The surface this nanobody covers is built from short strands of the target and the loops beside them, and it mixes hydrophobic side chains with polar and charged ones. The target is a Katanobacteria protein containing the N-terminal domain of the ATP synthase F1 delta/epsilon subunit.

Target sequence: MSTQKITEESNQKIHIYVGSPEKILFEGEAIGLTTFNSKGEFSIIPQHINFRTLIQDKIAVHVSNDDIKEFTISKGVLSFSNNKLEAYII

Starting nanobody: QVQLQESGGGLVQAGGSLRLSCAASGSILIIQTMGWYRQAPGKQRELVAHSKVFGSANYADSVKGRFTISRDNAKNTVYLQMNSLKPEDTAVYYCNARLFNRGGELEDYWGQGTQVTVSS

In silico complex, binder last:
């Protein structure tokens, strides 16, 4: 009997949109996102609850463990709901 | 609410190894860090190791090089591999998670603890 691998990879991703009024900086699937608010650095992954906060400094989109897209930001707003993450920055 | 469940404690001889696990379940809040503290009788609870969801871990000086923290983010689980155990590592080990609650404030959540006893 072969050991069947758990196929949770597709269920362990979130859809991330990062944009400004002028352009889309990132849109796609990722395993998580790291950024900063006034309380410090934090990360969002698929199993986290709905969350909204102001963000600052940097956004790191973890497309995979070895593929990270980083954006320096001044400030923005982040909304995570229903496994979708939207970040609107300036 | 979030529940933290530790496992893997026990009795081991000096020089031995143990691996602790801590799984977070329930309403999974936004996790800032997860990790381990320990408390020996008559002493205050002290940090052993904690890890961010992505990126670096921090270790107490007394365990660096002997203990390794790791994460399985898909399971909201953190592990502590404890090698080269010494009698002074004897303590109750507590899982800790620092989370954003629904009001946006950081809070610490704690497991019930698991006993690690290292005999000479």
């Amino acid at each position: 009997m072969s050991t069947q691998k758990i196929t949770e990879e597709s269920n362990q991703k979130i859809h991330i949109y990062v944009g400004s009024p002028e352009k889309i900086l990132f849109e796609g699937e990722a395993i998580g996102l790291t950024t900063f608010n006034s309380k410090g650095e934090f990360s969002i992954i698929p199993q986290h609850i709905n969350f909204r906060t102001l963000i600052q400094d940097k956004i790191a989109v973890h497309v995979s463990n070895d593929d990270i897209k980083e954006f320096t930001i001044s400030k923005g707003v982040l909304s995570f709901s229903n496994n979708k993450l939207e970040a609107y920055i300036i | 609410q979030v529940q933290l469940q530790e496992s893997g404690g026990g009795l081991v001889q000096a020089g031995g190894s143990l691996r602790l696990s801590c799984a977070a379940s329930g309403s999974i809040l936004i996790i800032q860090t997860m990790g381990w503290y320990r408390q020996a009788p008559g002493k205050q609870r002290e940090l052993v190791a904690h890890s961010k969801v992505f990126g670096s871990a921090n270790y107490a000086d007394s365990v660096k090089g002997r203990f390794t923290i790791s994460r399985d983010n898909a399971k909201n689980t953190v592990y502590l591999q404890m090698n080269s155990l010494k009698p002074e590592d004897t303590a109750v080990y507590y899982c800790n998670a620092r989370l954003f609650n629904r009001g946006g404030e950081l809070e610490d959540y704690w497991g019930q603890g698991t006993q690690v006893t290292v005999s000479s």

All structures and binding outcomes here are computed predictions, and none comes from an assay. Residues are numbered sequentially along each chain, not by an antibody scheme. Each variant is made from the best design so far, the incumbent, and compared with it.

The first change, V53A, trims a CDR2 valine that rests against target S43. In silico, it should leave affinity about the same, and the incumbent stays. The alanine only grazes target S43 and I45. Binder I31 gains a backbone hydrogen bond to target S43 and contact with target I45, while binder I30 leaves target H48, so gains and losses may cancel.

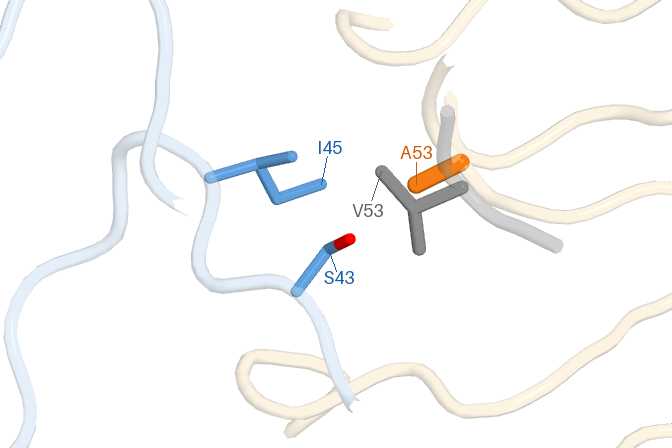
V53A beside target S43 and I45, with the old side chain gray, the new one orange and target residues blue. Each close-up shows one of several predicted models, with close polar atoms joined by dashes; some don't hold up in repeat predictions, and the text doesn't count them.

I28L and F54N come together. Binder I28, in CDR1, shares a backbone hydrogen bond with target I49, and binder F54, in CDR2, lies against target I31, G32, S43, I45 and H62. Predicted affinity goes down sharply, and no reliable pose emerges. Leucine can make the same backbone bond, so suspicion falls on exchanging a broad ring for a small amide, though the two changes are not separated.

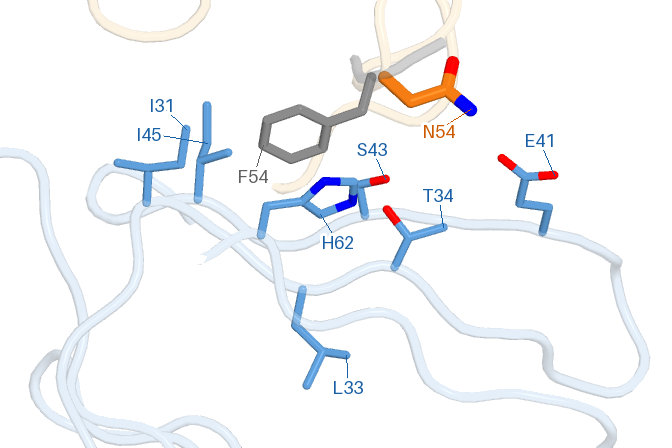
F54N laid onto the incumbent's pose, near target I31, S43, I45 and H62.

F54E puts a carboxylate at that same patch, while F100L replaces a CDR3 ring touching target N37, K39, F42 and F51. The calculation flags a large fall in affinity. The binder cannot be placed with confidence. Burying a charge beside isoleucines is probably costly, and the leucine may add to the loss.

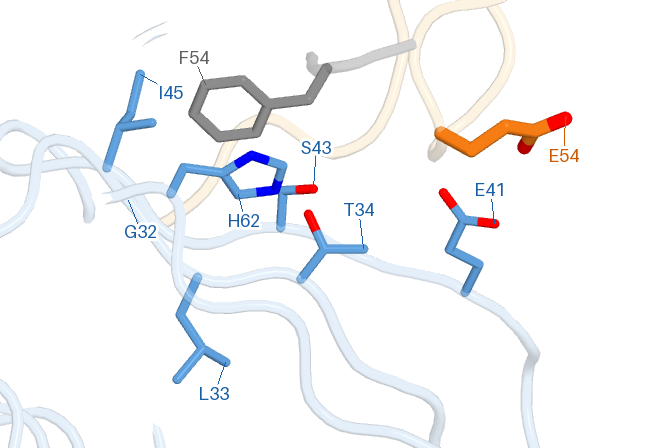
F54E laid onto the incumbent's pose, near target G32, E41, I45 and H62.

I31F enlarges a binder residue in CDR1 that touches target H48. The modelled strength of binding persists at about the same level, and the change is not kept. The phenylalanine finds no lasting contact, which suggests that the isoleucine's contact contributes little.

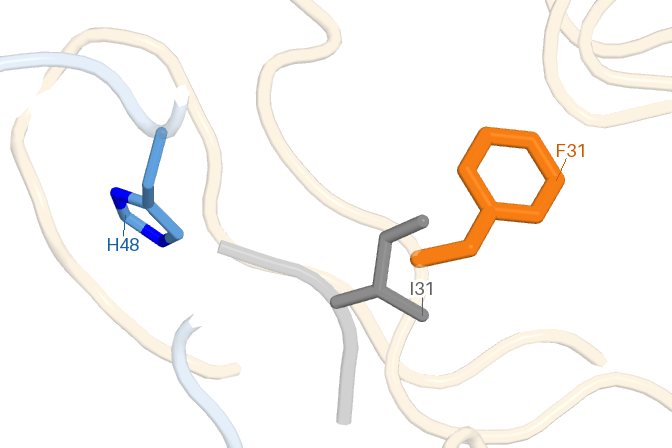
Binder change I31F beside target H48.

The next variant pairs I30M with G104Y. Binder I30 sits against target I44, H48 and F51, whereas G104, in CDR3, has no stable partner. The computed result is a gain in binding over the incumbent, and both changes are carried forward. The pose shifts: the methionine meets target I45 and H48, and the tyrosine reaches target F51. Binder L106 also gains contact with target F42, and binder E107 forms a salt bridge with target K39. The new ring and ion pair plausibly help, but neither change can be credited alone.

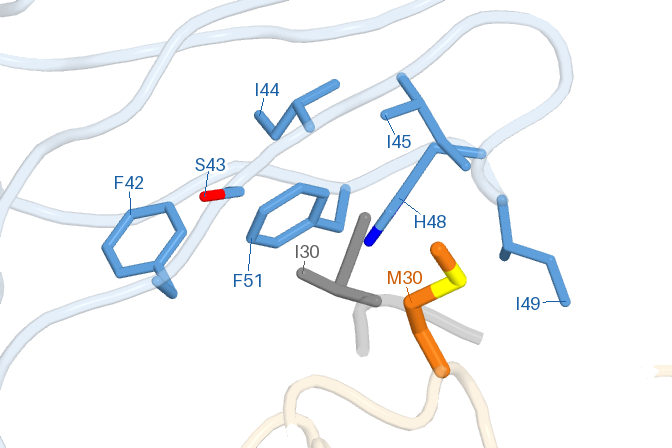
I30M among target I44, I45, H48, I49 and F51.

F54K, on its own, replaces the binder ring that still covers target I31, G32, S43, I45 and H62. This variant is predicted to bind far worse. It has no dependable pose, and a flexible, charged chain is presumably a poor substitute for a flat nonpolar face.

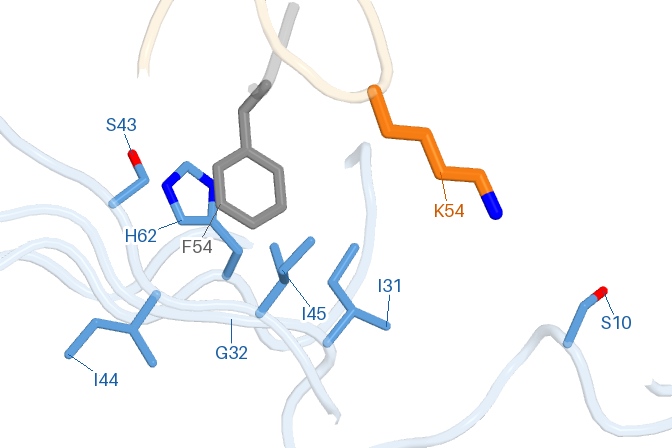
F54K laid onto the incumbent's pose, near target I31, G32, I45 and H62.

F54V and F100T exchange two binder rings for small branched side chains, the first at the patch around target I45, the second where F100 now touches target F42 and F51. In silico, the pair should lower affinity greatly. The new contacts are uncertain. Valine is hydrophobic but may be too short to span its patch, although the threonine could also account for the loss.

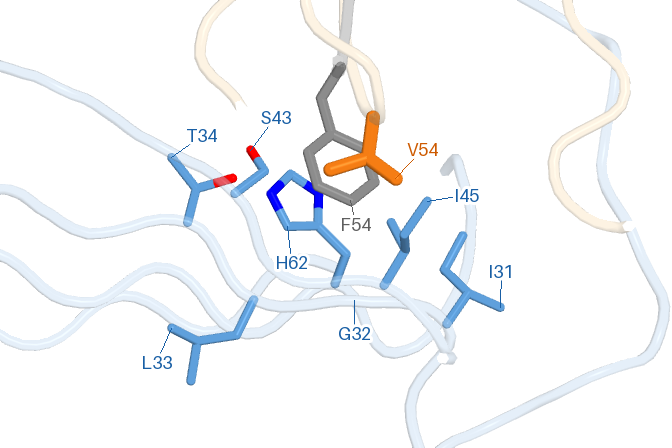
F54V with target I31, G32, S43, I45 and H62.

M30F adds a ring where the binder's methionine meets target I45 and H48, and F100L removes the one against target F42 and F51. Predicted affinity drops steeply, with no convincing arrangement of the complex. A rigid ring may crowd the methionine's site, leucine may cover the target's phenylalanines poorly, or both.

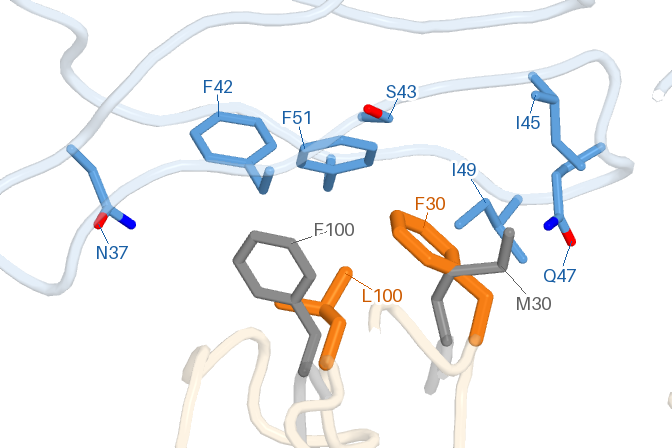
M30F and F100L with target F42, I45, I49 and F51.

Q32Y is likewise combined with F100L. In the incumbent, binder Q32 of CDR1 leans on target F42 and S43 and hydrogen-bonds to the backbone of the latter. Affinity is flagged as much lower in the prediction. No trustworthy pose shows why, but the variant gives up both a compact amide and an aromatic contact near target F42.

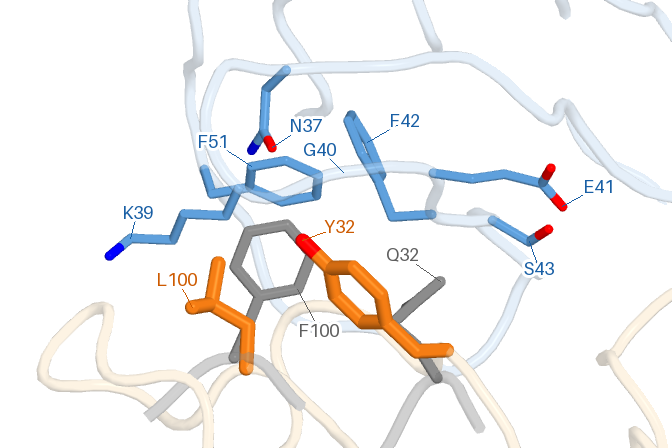
Q32Y and F100L with target E41, F42, S43 and F51.

F54N and F100L are next paired, altering the binder's contacts with the patch around target I45 and with target F42 and F51. The computed strength of binding shrinks greatly. The binder's placement is unresolved, and the loss of nonpolar surface at both sites is a likely cause.

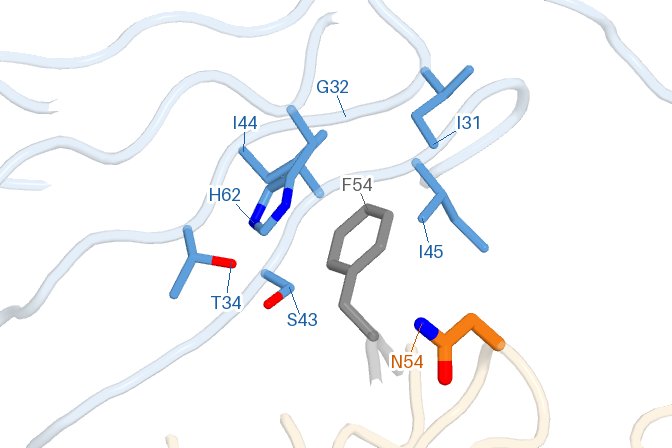
F54N laid onto the incumbent's pose, near target I31, G32, I44, I45 and H62.

At the same two sites, F54H supplies a smaller aromatic ring and F100I a branched hydrocarbon. The predicted result is a large loss of binding relative to the incumbent. No firm pose is found. Keeping only part of phenylalanine's character appears insufficient at one or both positions.

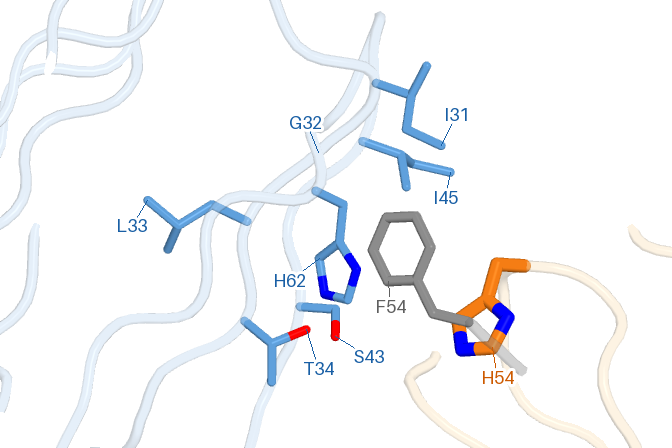
F54H laid onto the incumbent's pose, near target I31, G32, S43 and H62.

F54H is then made alone, changing only the ring against target I31, G32, S43, I45 and H62. The variant is expected to bind far worse, and it too lacks a credible pose. Histidine therefore suffices for a large predicted loss, which suggests that the patch needs phenylalanine's size or hydrophobicity and that aromaticity is not enough.

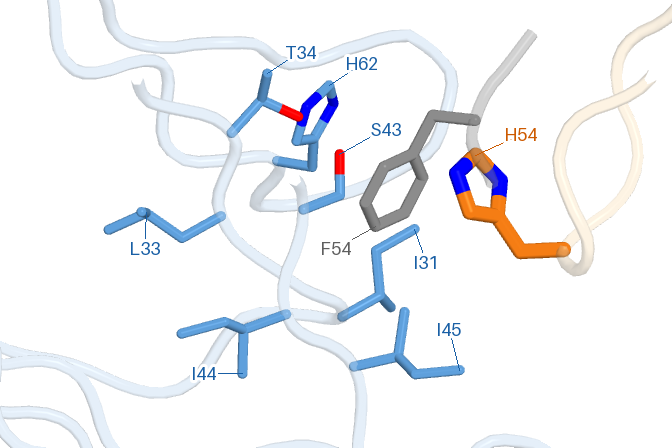
F54H laid onto the incumbent's pose, near target I31, I44, I45 and H62.

A57G removes a methyl group from a CDR2 residue with no persistent target contact. In silico, it should not appreciably alter affinity, and the alanine stays. Glycine makes no regular contact either, consistent with a position outside the interface.

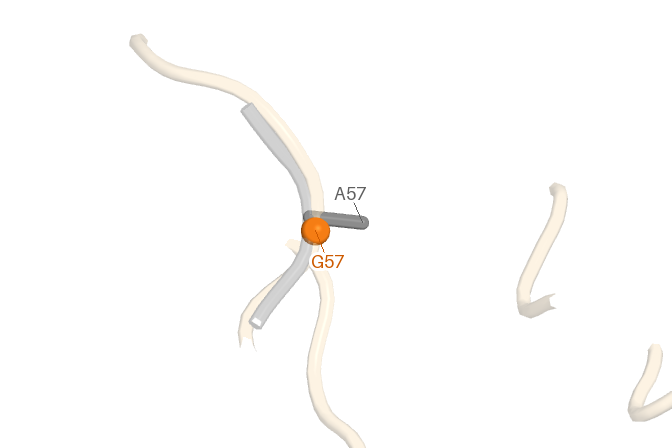
A57G, with no target residue close enough to be drawn.

Q32L replaces the binder glutamine that touches target F42 and S43 and bonds to the S43 backbone. Predicted affinity goes down. The leucine's contacts cannot be assigned reliably, but its side chain has similar bulk and cannot form hydrogen bonds, so the target backbone may be left without a partner.

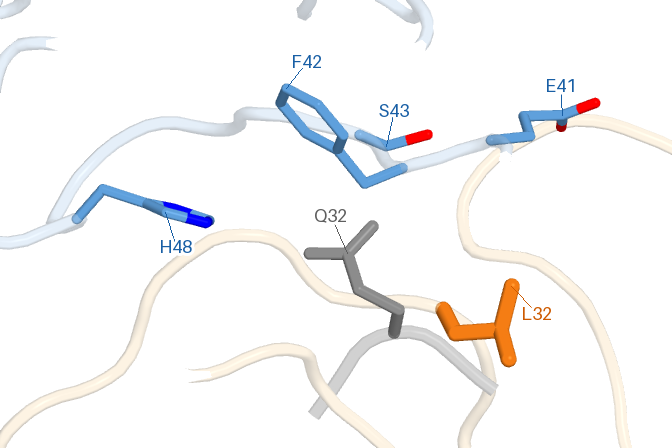
Q32L with target E41, F42, S43 and H48.

L29I moves the branch point of a CDR1 leucine touching target I49, and F54P puts proline at the patch around target I45. The calculation marks affinity as far lower and yields no settled pose. Proline removes the aromatic face and constrains the backbone, making it the likelier cause, though the isoleucine is not tested separately.

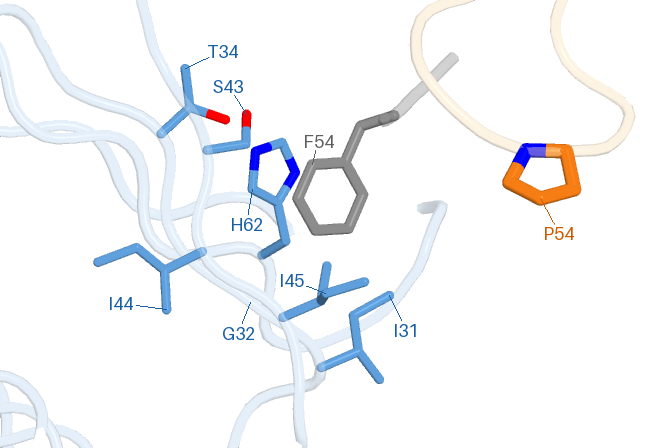
F54P laid onto the incumbent's pose, near target I31, G32, I45 and H62.

L29F puts a ring in place of that same leucine against target I49. The predicted strength of binding grows greatly, and the variant becomes the incumbent. The phenylalanine keeps target I49 and extends to F51, and binder M30 now meets both of these while leaving target H48. Binder Q32 loses its packing against target S43, and binder L106 its contact with target F42. Fuller burial of the two hydrophobic target residues probably outweighs these losses.

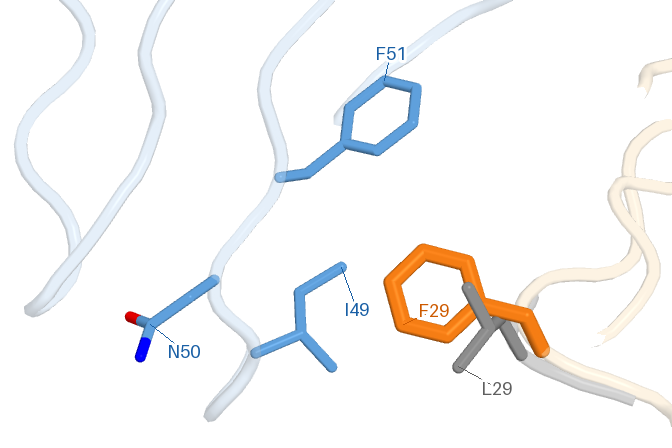
L29F with target I49, N50 and F51.

The best design overall carries L29F, I30M and G104Y. Its interface is modelled with confidence, and it is predicted to bind far better than the starting nanobody.

Final sequence: QVQLQESGGGLVQAGGSLRLSCAASGSIFMIQTMGWYRQAPGKQRELVAHSKVFGSANYADSVKGRFTISRDNAKNTVYLQMNSLKPEDTAVYYCNARLFNRGYELEDYWGQGTQVTVSS

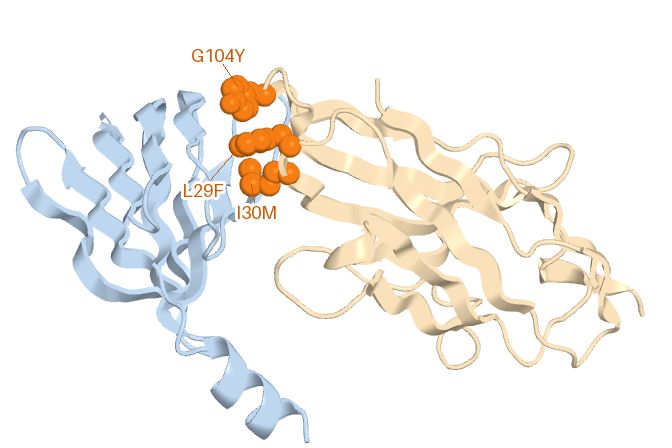
The whole final complex, with the target pale blue, the binder pale orange and the side chains changed by L29F, I30M and G104Y as orange spheres.

The predictions favor a binder that covers two largely hydrophobic patches on this target. The patch formed by target I31, G32, S43, I45 and H62 favors phenylalanine at binder position 54. The other, around target F42, I49 and F51, favors large aromatic or nonpolar side chains, supplied by binder F29, M30, F100 and Y104. Of those four, only F29 has its benefit isolated: M30 and Y104 arrive as a pair, and F100 is never changed alone, although every variant lacking it fares far worse.

Polar contacts complete the modelled interface. Glutamine is preferred to leucine at binder position 32, where it bonds to the backbone of target S43. Binder K52 and E107 form salt bridges with target E41 and K39 respectively, and binder R98 bonds to the backbone of target K39, though no variant tests these three. The changes tried at binder positions 31, 53 and 57 make little predicted difference. The predictions argue against a charged, polar or smaller residue at binder position 54, against losing the amide at 32 and, less certainly, against giving up the ring at 100.